# Mutations at the interface of a minibinder and a Rap1a domain protein

The starting design is a helical minibinder that sits against its target, a Rap1a immunity protein domain-containing protein, mainly through its first and third helices.

Target sequence: MKTWMAVGVVLAALQASGMVFADDGGDGVKFVKSCKGLLRYWDGKPSETDYDAGAMGYCVGVVHGVRGTLQILGGELKDDRLRVCLPDDYIEQAGVRAVVKYLDEHPEKLTSLVVSVTMLALRSSYPCK

Starting design: LSLKEILFLIYFDQFNYQFNFIAEHDPDFAKDPEAQKKFADDFLKDFKDDAPKNVKKIEKILN

Modelled complex:
């Protein structure tokens, strides 16, 4: 929690700007590479180049941001395409695996916004009935 | 909530988690306020530069 003061400053500046963090809409290759490296790190099989805290943080940060927001908004979301039903034993590693699985199965999505791809991946792996 | 507000919440949570992950796994970053500030400034810049386009891209995928 050593960073929440810095977070408060960033949020205030973001509101003043009226703009939102953007992927350029085509860097899914970097995203999936980062997520694969993170999975190797968690699986105990990293190469030296996989110890990139920046890349690993990017991957799990995106997954956490999407998952956490969709979960908090739950019943407030009216679009069924945004609803996910996570199991009680969900951990963020499972979400990262879902993203990698989805992009391996849908390489055409590598040019899409990583936030959107993450929504689709979580929806594909954790649909609601 | 609008898609713009949903996207803002996503990026807010992303920033917090990403920052803390990096600080936990990179001791030099954790001890370097200038690197931390640069990270936050770069994140904010990307946020400012691309937000209108990204809202539209999400809307297209949802439609």
């Amino acid at each position: 929690m050593k960073t929440w003061m810095a977070v408060g400053v960033v949020l205030a500046a973001l509101q003043a700007s009226g703009m939102v963090f953007a992927d350029d809409g085509g860097d899914g290759v970097k995203f999936v590479k980062s997520c694969k490296g993170l999975l190797r790190y968690w699986d105990g099989k990293p190469s030296e180049t996989d110890y990139d805290a920046g890349a690993m943080g990017y991957c799990v940060g995106v997954v956490h941001g999407v998952r956490g927001t969709l979960q908090i908004l739950g019943g407030e979301l009216k679009d069924d395409r945004l609803r996910v039903c996570l199991p009680d034993d969900y951990i963020e590693q499972a979400g990262v695996r879902a993203v990698v699985k989805y992009l391996d199965e849908h390489p055409e999505k590598l040019t899409s916004l990583v936030v959107s791809v993450t929504m689709l991946a979580l929806r594909s792996s954790y649909p609601c009935k | 909530l609008s898609l713009k507000e949903i996207l803002f919440l996503i990026y807010f949570d992303q920033f917090n988690y990403q920052f803390n992950f990096i600080a936990e796994h990179d001791p030099d970053f954790a001890k370097d306020p200038e690197a931390q500030k640069k990270f936050a400034d770069d994140f904010l810049k990307d946020f400012k530069d691309d937000a209108p386009k990204n809202v539209k891209k999400i809307e297209k995928i949802l439609n």

Binder helix 1 follows a glycine-rich target helix, from G54 to L73. Binder helix 3 meets target L113, S116 and L120, the loop residues R81 and L82, and the stretch around target F21. All structures and effects on binding described here are computed, not measured in a laboratory. Each candidate is built on the current lead, the best design so far, and compared with it.

## Helix 1 and the target's glycine-rich helix

The first candidate is Q14→E + F47→E. Binder Q14 rests against target G61 and V62, while binder F47 only grazes target F21. The predicted effect is unfavorable for binding, and the starting design stays. E14 keeps the same neighbors, but E47 has no stable contact, and binder F43 and D46 also leave target F21. Burying a charge at position 14 or removing the ring at 47 could each be responsible.

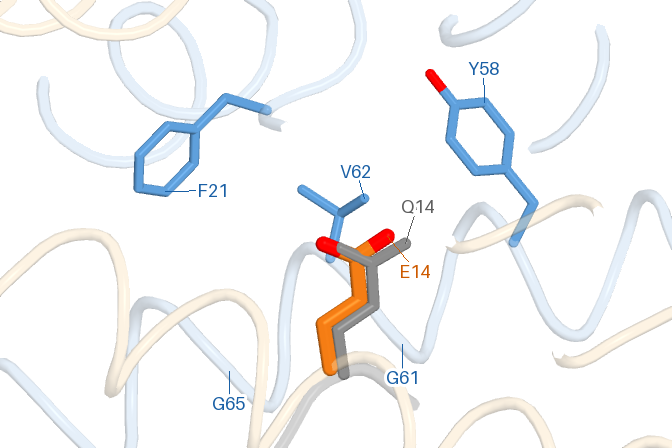
Q14→E near target Y58, G61, V62 and G65, with the old side chain in gray, the new one in orange and target residues in blue. Dashes in these pictures mark polar contacts in a single prediction; the text follows the consensus of the predictions, so the two can differ.

In L1→V + Y17→H, the original leucine touches target L73 and the tyrosine covers target V60, G61 and H64. The computed outcome is no real change in binding, and the pair is not kept. In a shifted pose, V1 meets target E76, and H17 hydrogen-bonds to target H64 but leaves V60 and G61. Contacts gained at target L77, L113 and M119 may offset those lost here and at target F21.

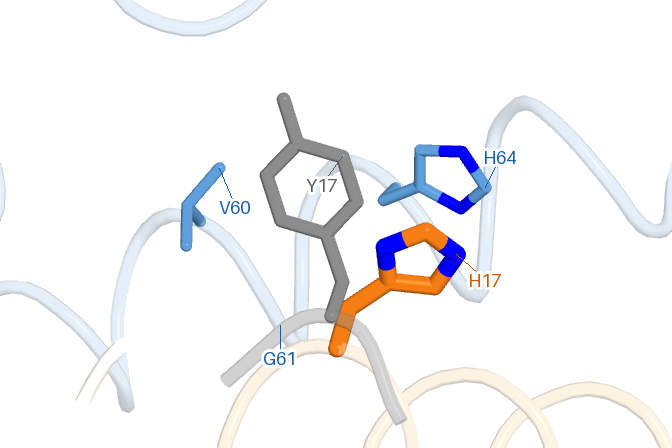
Y17→H beside target V60, G61 and H64.

## Helix 3 near target L113

K57→E replaces a binder lysine that hydrogen-bonds to the backbone of target D24. With this mutation, the modelled binder appears to bind more tightly, and it becomes the current lead. E57 lies against target S112, L113 and S116, hydrogen-bonding to S116 and the L113 backbone, while binder I58 moves from target L113 to M119. A carboxylate probably suits this site because the start of a helix exposes backbone NH groups, here with a serine hydroxyl nearby.

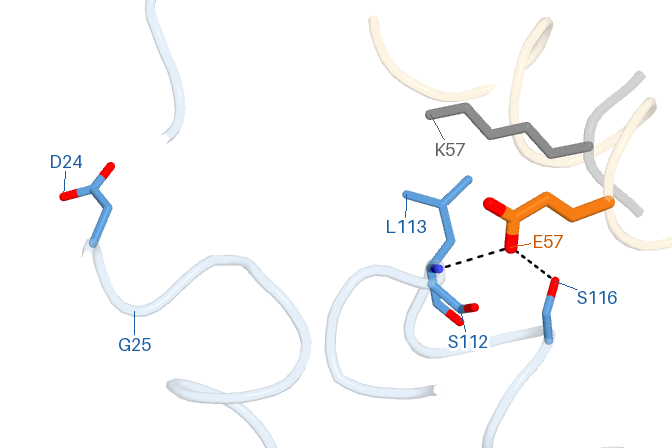
K57→E with target D24, S112, L113 and S116.

## The patches around target V60 and L120

F21→I + I61→V shrinks two hydrophobic binder residues. F21 contacts target L38, M56, G57 and V60, and I61 contacts target S116 and L120. Following these mutations, the binder is predicted to bind more weakly, so both are dropped. I21 no longer reaches L38 and V61 loses S116, while binder H25 slides from target Y41 toward A53 and M56. The smaller side chains probably fill their sites less well, though their effects cannot be separated.

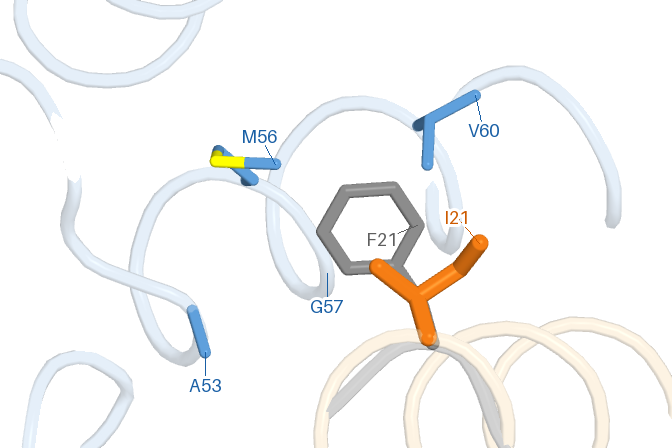
F21→I near target A53, M56, G57 and V60, with the old binder overlaid on the new pose.

F21→K changes only the binder ring that spans target L38, M56, G57 and V60. One would expect this variant to bind far more weakly than the current lead, and it is discarded. K21 retains only V60, and binder H25 no longer rests on target Y41. A flexible, charged side chain is likely a poor substitute for a broad ring on this nonpolar patch.

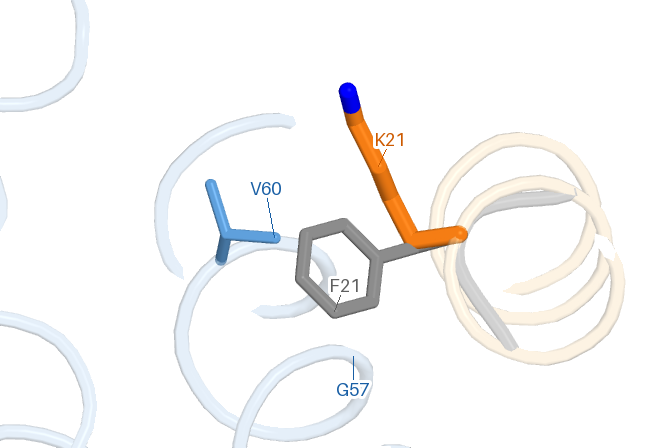
F21→K beside target G57 and V60, with the old binder overlaid on the new pose.

## Positions around the rim

A40→R alters a helix 3 residue that makes no lasting contact with the target. The predicted interaction is essentially unaffected, and alanine stays. Although the pose shifts, R40 finds no steady partner either, which suggests that this position lies outside the interface.

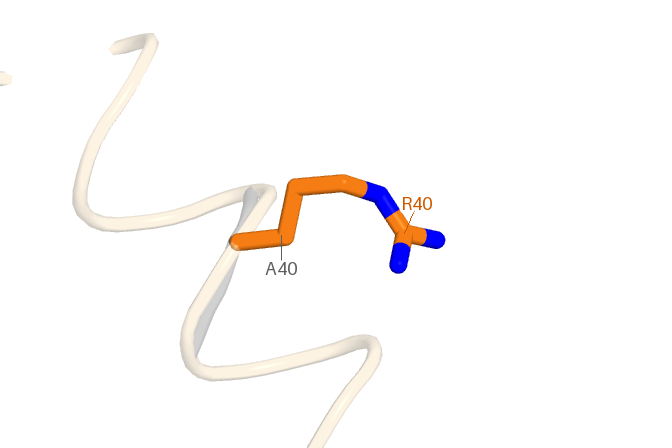
A40→R, with the old binder overlaid on the new pose and no target residue near enough to draw.

Y17→Q + L62→F replaces the binder tyrosine over target V60, G61 and H64, and the leucine that touches target R81 and L82. The computed effect is neutral for binding, and neither mutation is adopted. Q17 touches only H64. F62 leans on L82 alone but preserves the leucine's backbone hydrogen bond to R81. Binder E57 also loses its hydrogen bonds, so the contacts do not explain why the prediction holds level.

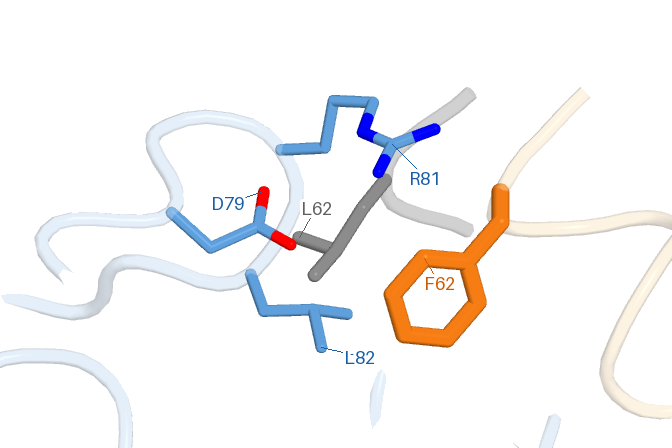
L62→F beside target D79, R81 and L82.

H25→Q exchanges a binder histidine that both rests on target Y41 and hydrogen-bonds to it. The predicted outcome is no real change in binding, and H25 remains. Q25 keeps the hydrogen bond and settles against target A53, so a polar amide seems able to stand in for the ring.

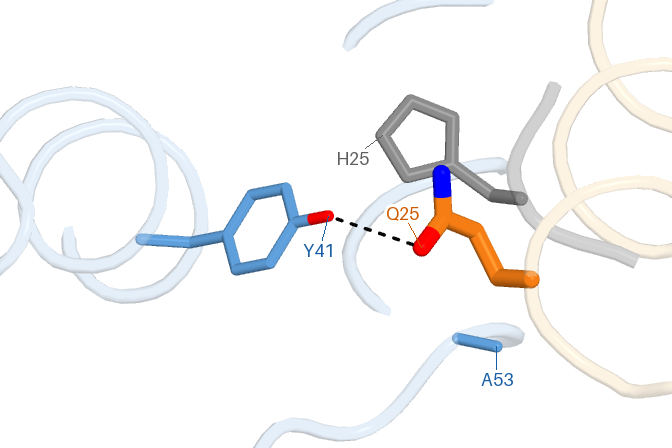
H25→Q with target Y41 and A53.

## Polar side chains on helices 1 and 3

E57→R reverses the charge of the binder glutamate that engages target S112, L113 and S116. With this mutation, the modelled binder appears to bind less tightly, and E57 is retained. R57 touches only L113, without the hydrogen bonds, and binder I58 returns to that same leucine. Like lysine, arginine cannot accept hydrogen bonds through its side chain, which may be why both fare worse than glutamate.

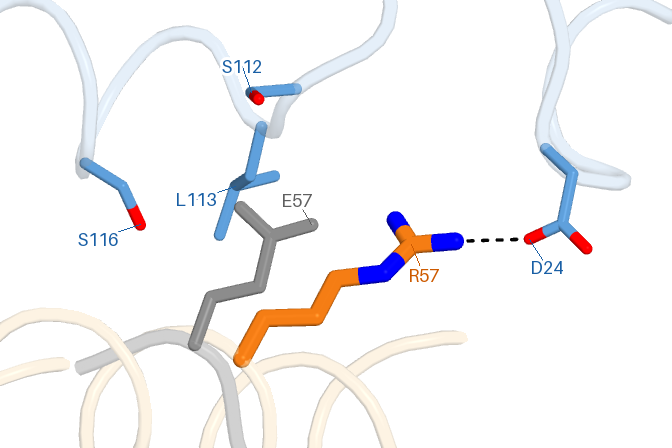
E57→R with target D24, S112, L113 and S116.

Q14→E + Y17→G alters adjacent turns of helix 1, where Q14 meets target G61 and V62 and Y17 covers target V60, G61 and H64. Following these mutations, the binder is predicted to bind far more weakly, and the pair is rejected. E14 keeps its neighbors, whereas G17 only brushes the surface that the tyrosine covered. Lost packing, glycine's tendency to loosen helices and a partly buried charge may all contribute.

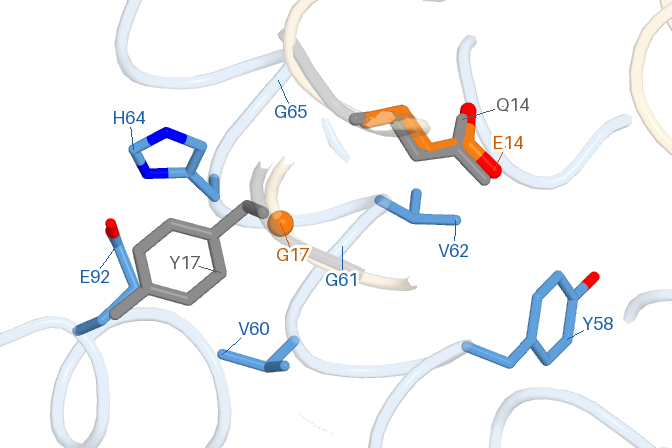
Q14→E + Y17→G with target residues including V60, G61, V62 and H64.

Q18→D changes the binder glutamine lying against target G57 and Y58. One would expect the variant to bind more weakly than the current lead, so Q18 stays. D18 still touches G57 but trades its packing against Y58 for a hydrogen bond to that residue's backbone. The bond probably does not repay the cost of drawing a short, charged side chain out of water.

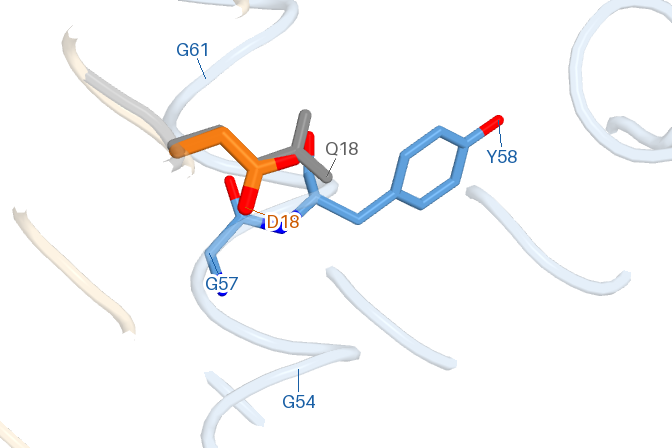
Q18→D near target G54, G57, Y58 and G61, with the old binder overlaid on the new pose.

## The flanks of the binding face

In L1→F + N54→F, the original binder residues touch target L73 and L113, respectively. The computed interaction is about the same, and the current lead is unchanged. F1 extends to target L77 as well as L73, and F54 moves onto target V115 and M119. Packing is lost between binder H25 and target Y41 and between binder I61 and target S116, which may cancel these gains.

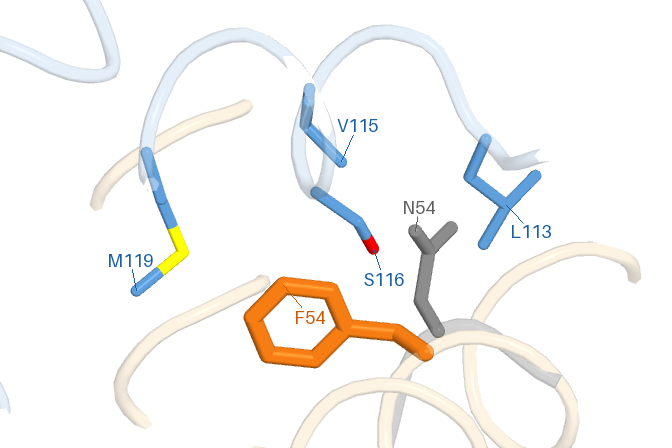
N54→F among target L113, V115, S116 and M119, with the old binder overlaid on the new pose.

D13→S + I22→D changes binder residues that sit against target G65 and G54, respectively. The predicted effect is unfavorable for binding, and neither is carried forward. S13 only skims target H64 and G65, and D22 scarcely reaches target A53, G54 and G57. Exchanging the nonpolar cover over G54 for a charge is a plausible cause, but the serine may share responsibility.

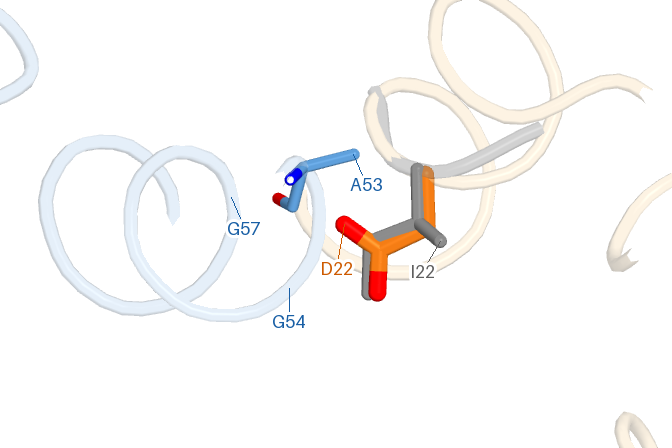
I22→D near target A53, G54 and G57.

I61→R replaces the binder isoleucine seated against target S116 and L120. The modelled outcome is a loss of binding, and I61 is kept. R61 holds on to L120 and forms a backbone hydrogen bond to target R81, but its charge comes close to target K109. Binder E57 also loses its hydrogen bond to S116. Charge repulsion and a poorer fit around S116 are the likely costs.

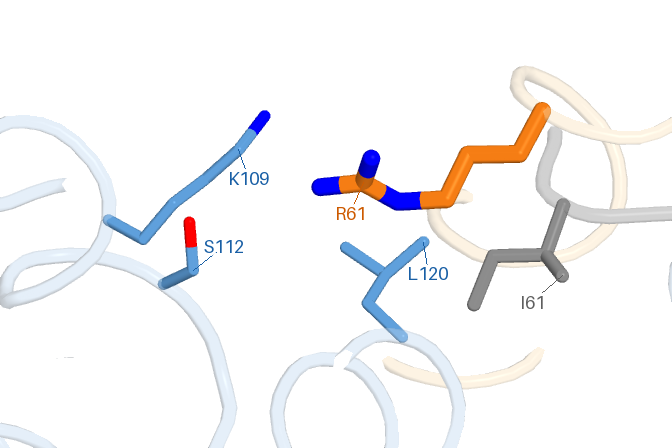
I61→R with target K109, S112 and L120, the old binder overlaid on the new pose.

## Helix 1 between target T69 and Y58

L9→F enlarges a binder residue that, in the current lead, only grazes target T69. With this mutation, the modelled binder appears to bind just as tightly, and leucine stays. F9 makes the same marginal contact, so the added bulk seems to find nothing to fill.

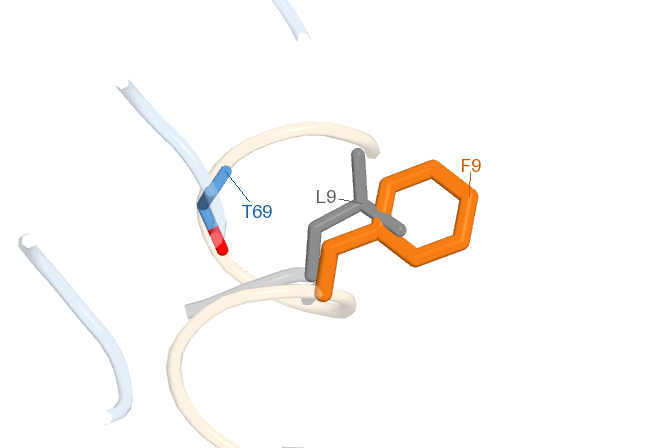
L9→F beside target T69.

D13→H + Q14→W replaces the binder aspartate against target G65 and the glutamine against target G61 and V62. Following these mutations, the binder is predicted to bind more strongly, and it becomes the current lead. W14 keeps G61 and V62 and also reaches target Y58 and V114, while H13 lightly brushes target H64, G65 and T69. In the shifted pose, binder L1 gains target L77, binder D50 meets target L113, and binder K53 hydrogen-bonds to the backbone of target T111. The flat indole plausibly exploits the space over G61 to bridge two target helices, although neither mutation is tested alone.

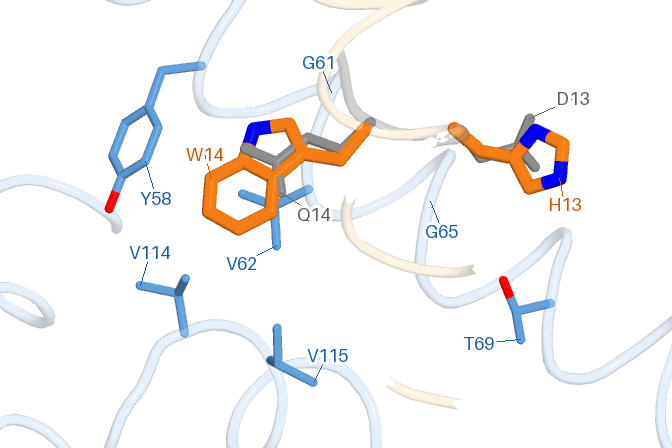
D13→H + Q14→W with target Y58, G61, V62, G65, T69 and V114.

## The interface as a whole

The best design overall carries D13→H + Q14→W + K57→E. It is predicted to bind far better than the starting design, and its interface is modelled with confidence.

Final design: LSLKEILFLIYFHWFNYQFNFIAEHDPDFAKDPEAQKKFADDFLKDFKDDAPKNVKEIEKILN

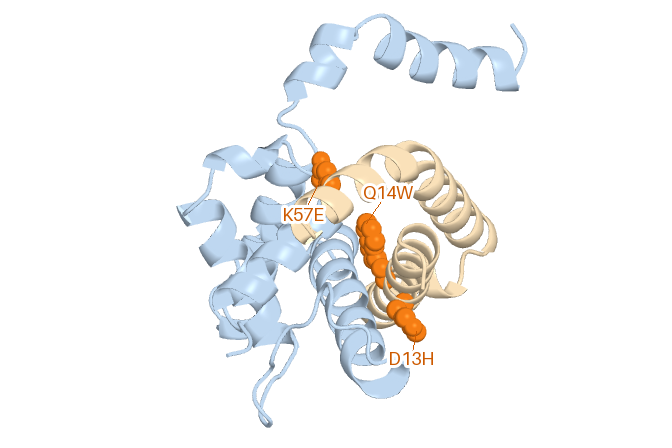
The final complex, with the target in pale blue, the binder in pale orange and the side chains that differ from the start as orange spheres.

The predictions favor a binder that covers the target's glycine-rich helix with large, uncharged side chains. On binder helix 1, this means phenylalanine at 21, tryptophan at 14 (introduced together with histidine at 13) and glutamine rather than aspartate at 18. Binder I6, I10 and I22 add nonpolar contacts, though I6 and I10 are never varied. Position 17 tolerates histidine or glutamine in place of tyrosine in the pairs tried, and position 25 takes either histidine or glutamine beside target Y41.

On binder helix 3, the predictions favor glutamate at 57, facing target L113 and S116, and isoleucine at 61 against target L120. Extra bulk at binder positions 1, 9, 40, 54 and 62 brings no computed gain in the candidates tried. The clearest things to avoid are lysine at 21, aspartate at 18 and a positive charge at 57 or 61. Acidic residues at 14, 22 or 47, glycine at 17 and smaller hydrophobic residues at 21 and 61 also look unfavorable, although that evidence comes only from paired mutations.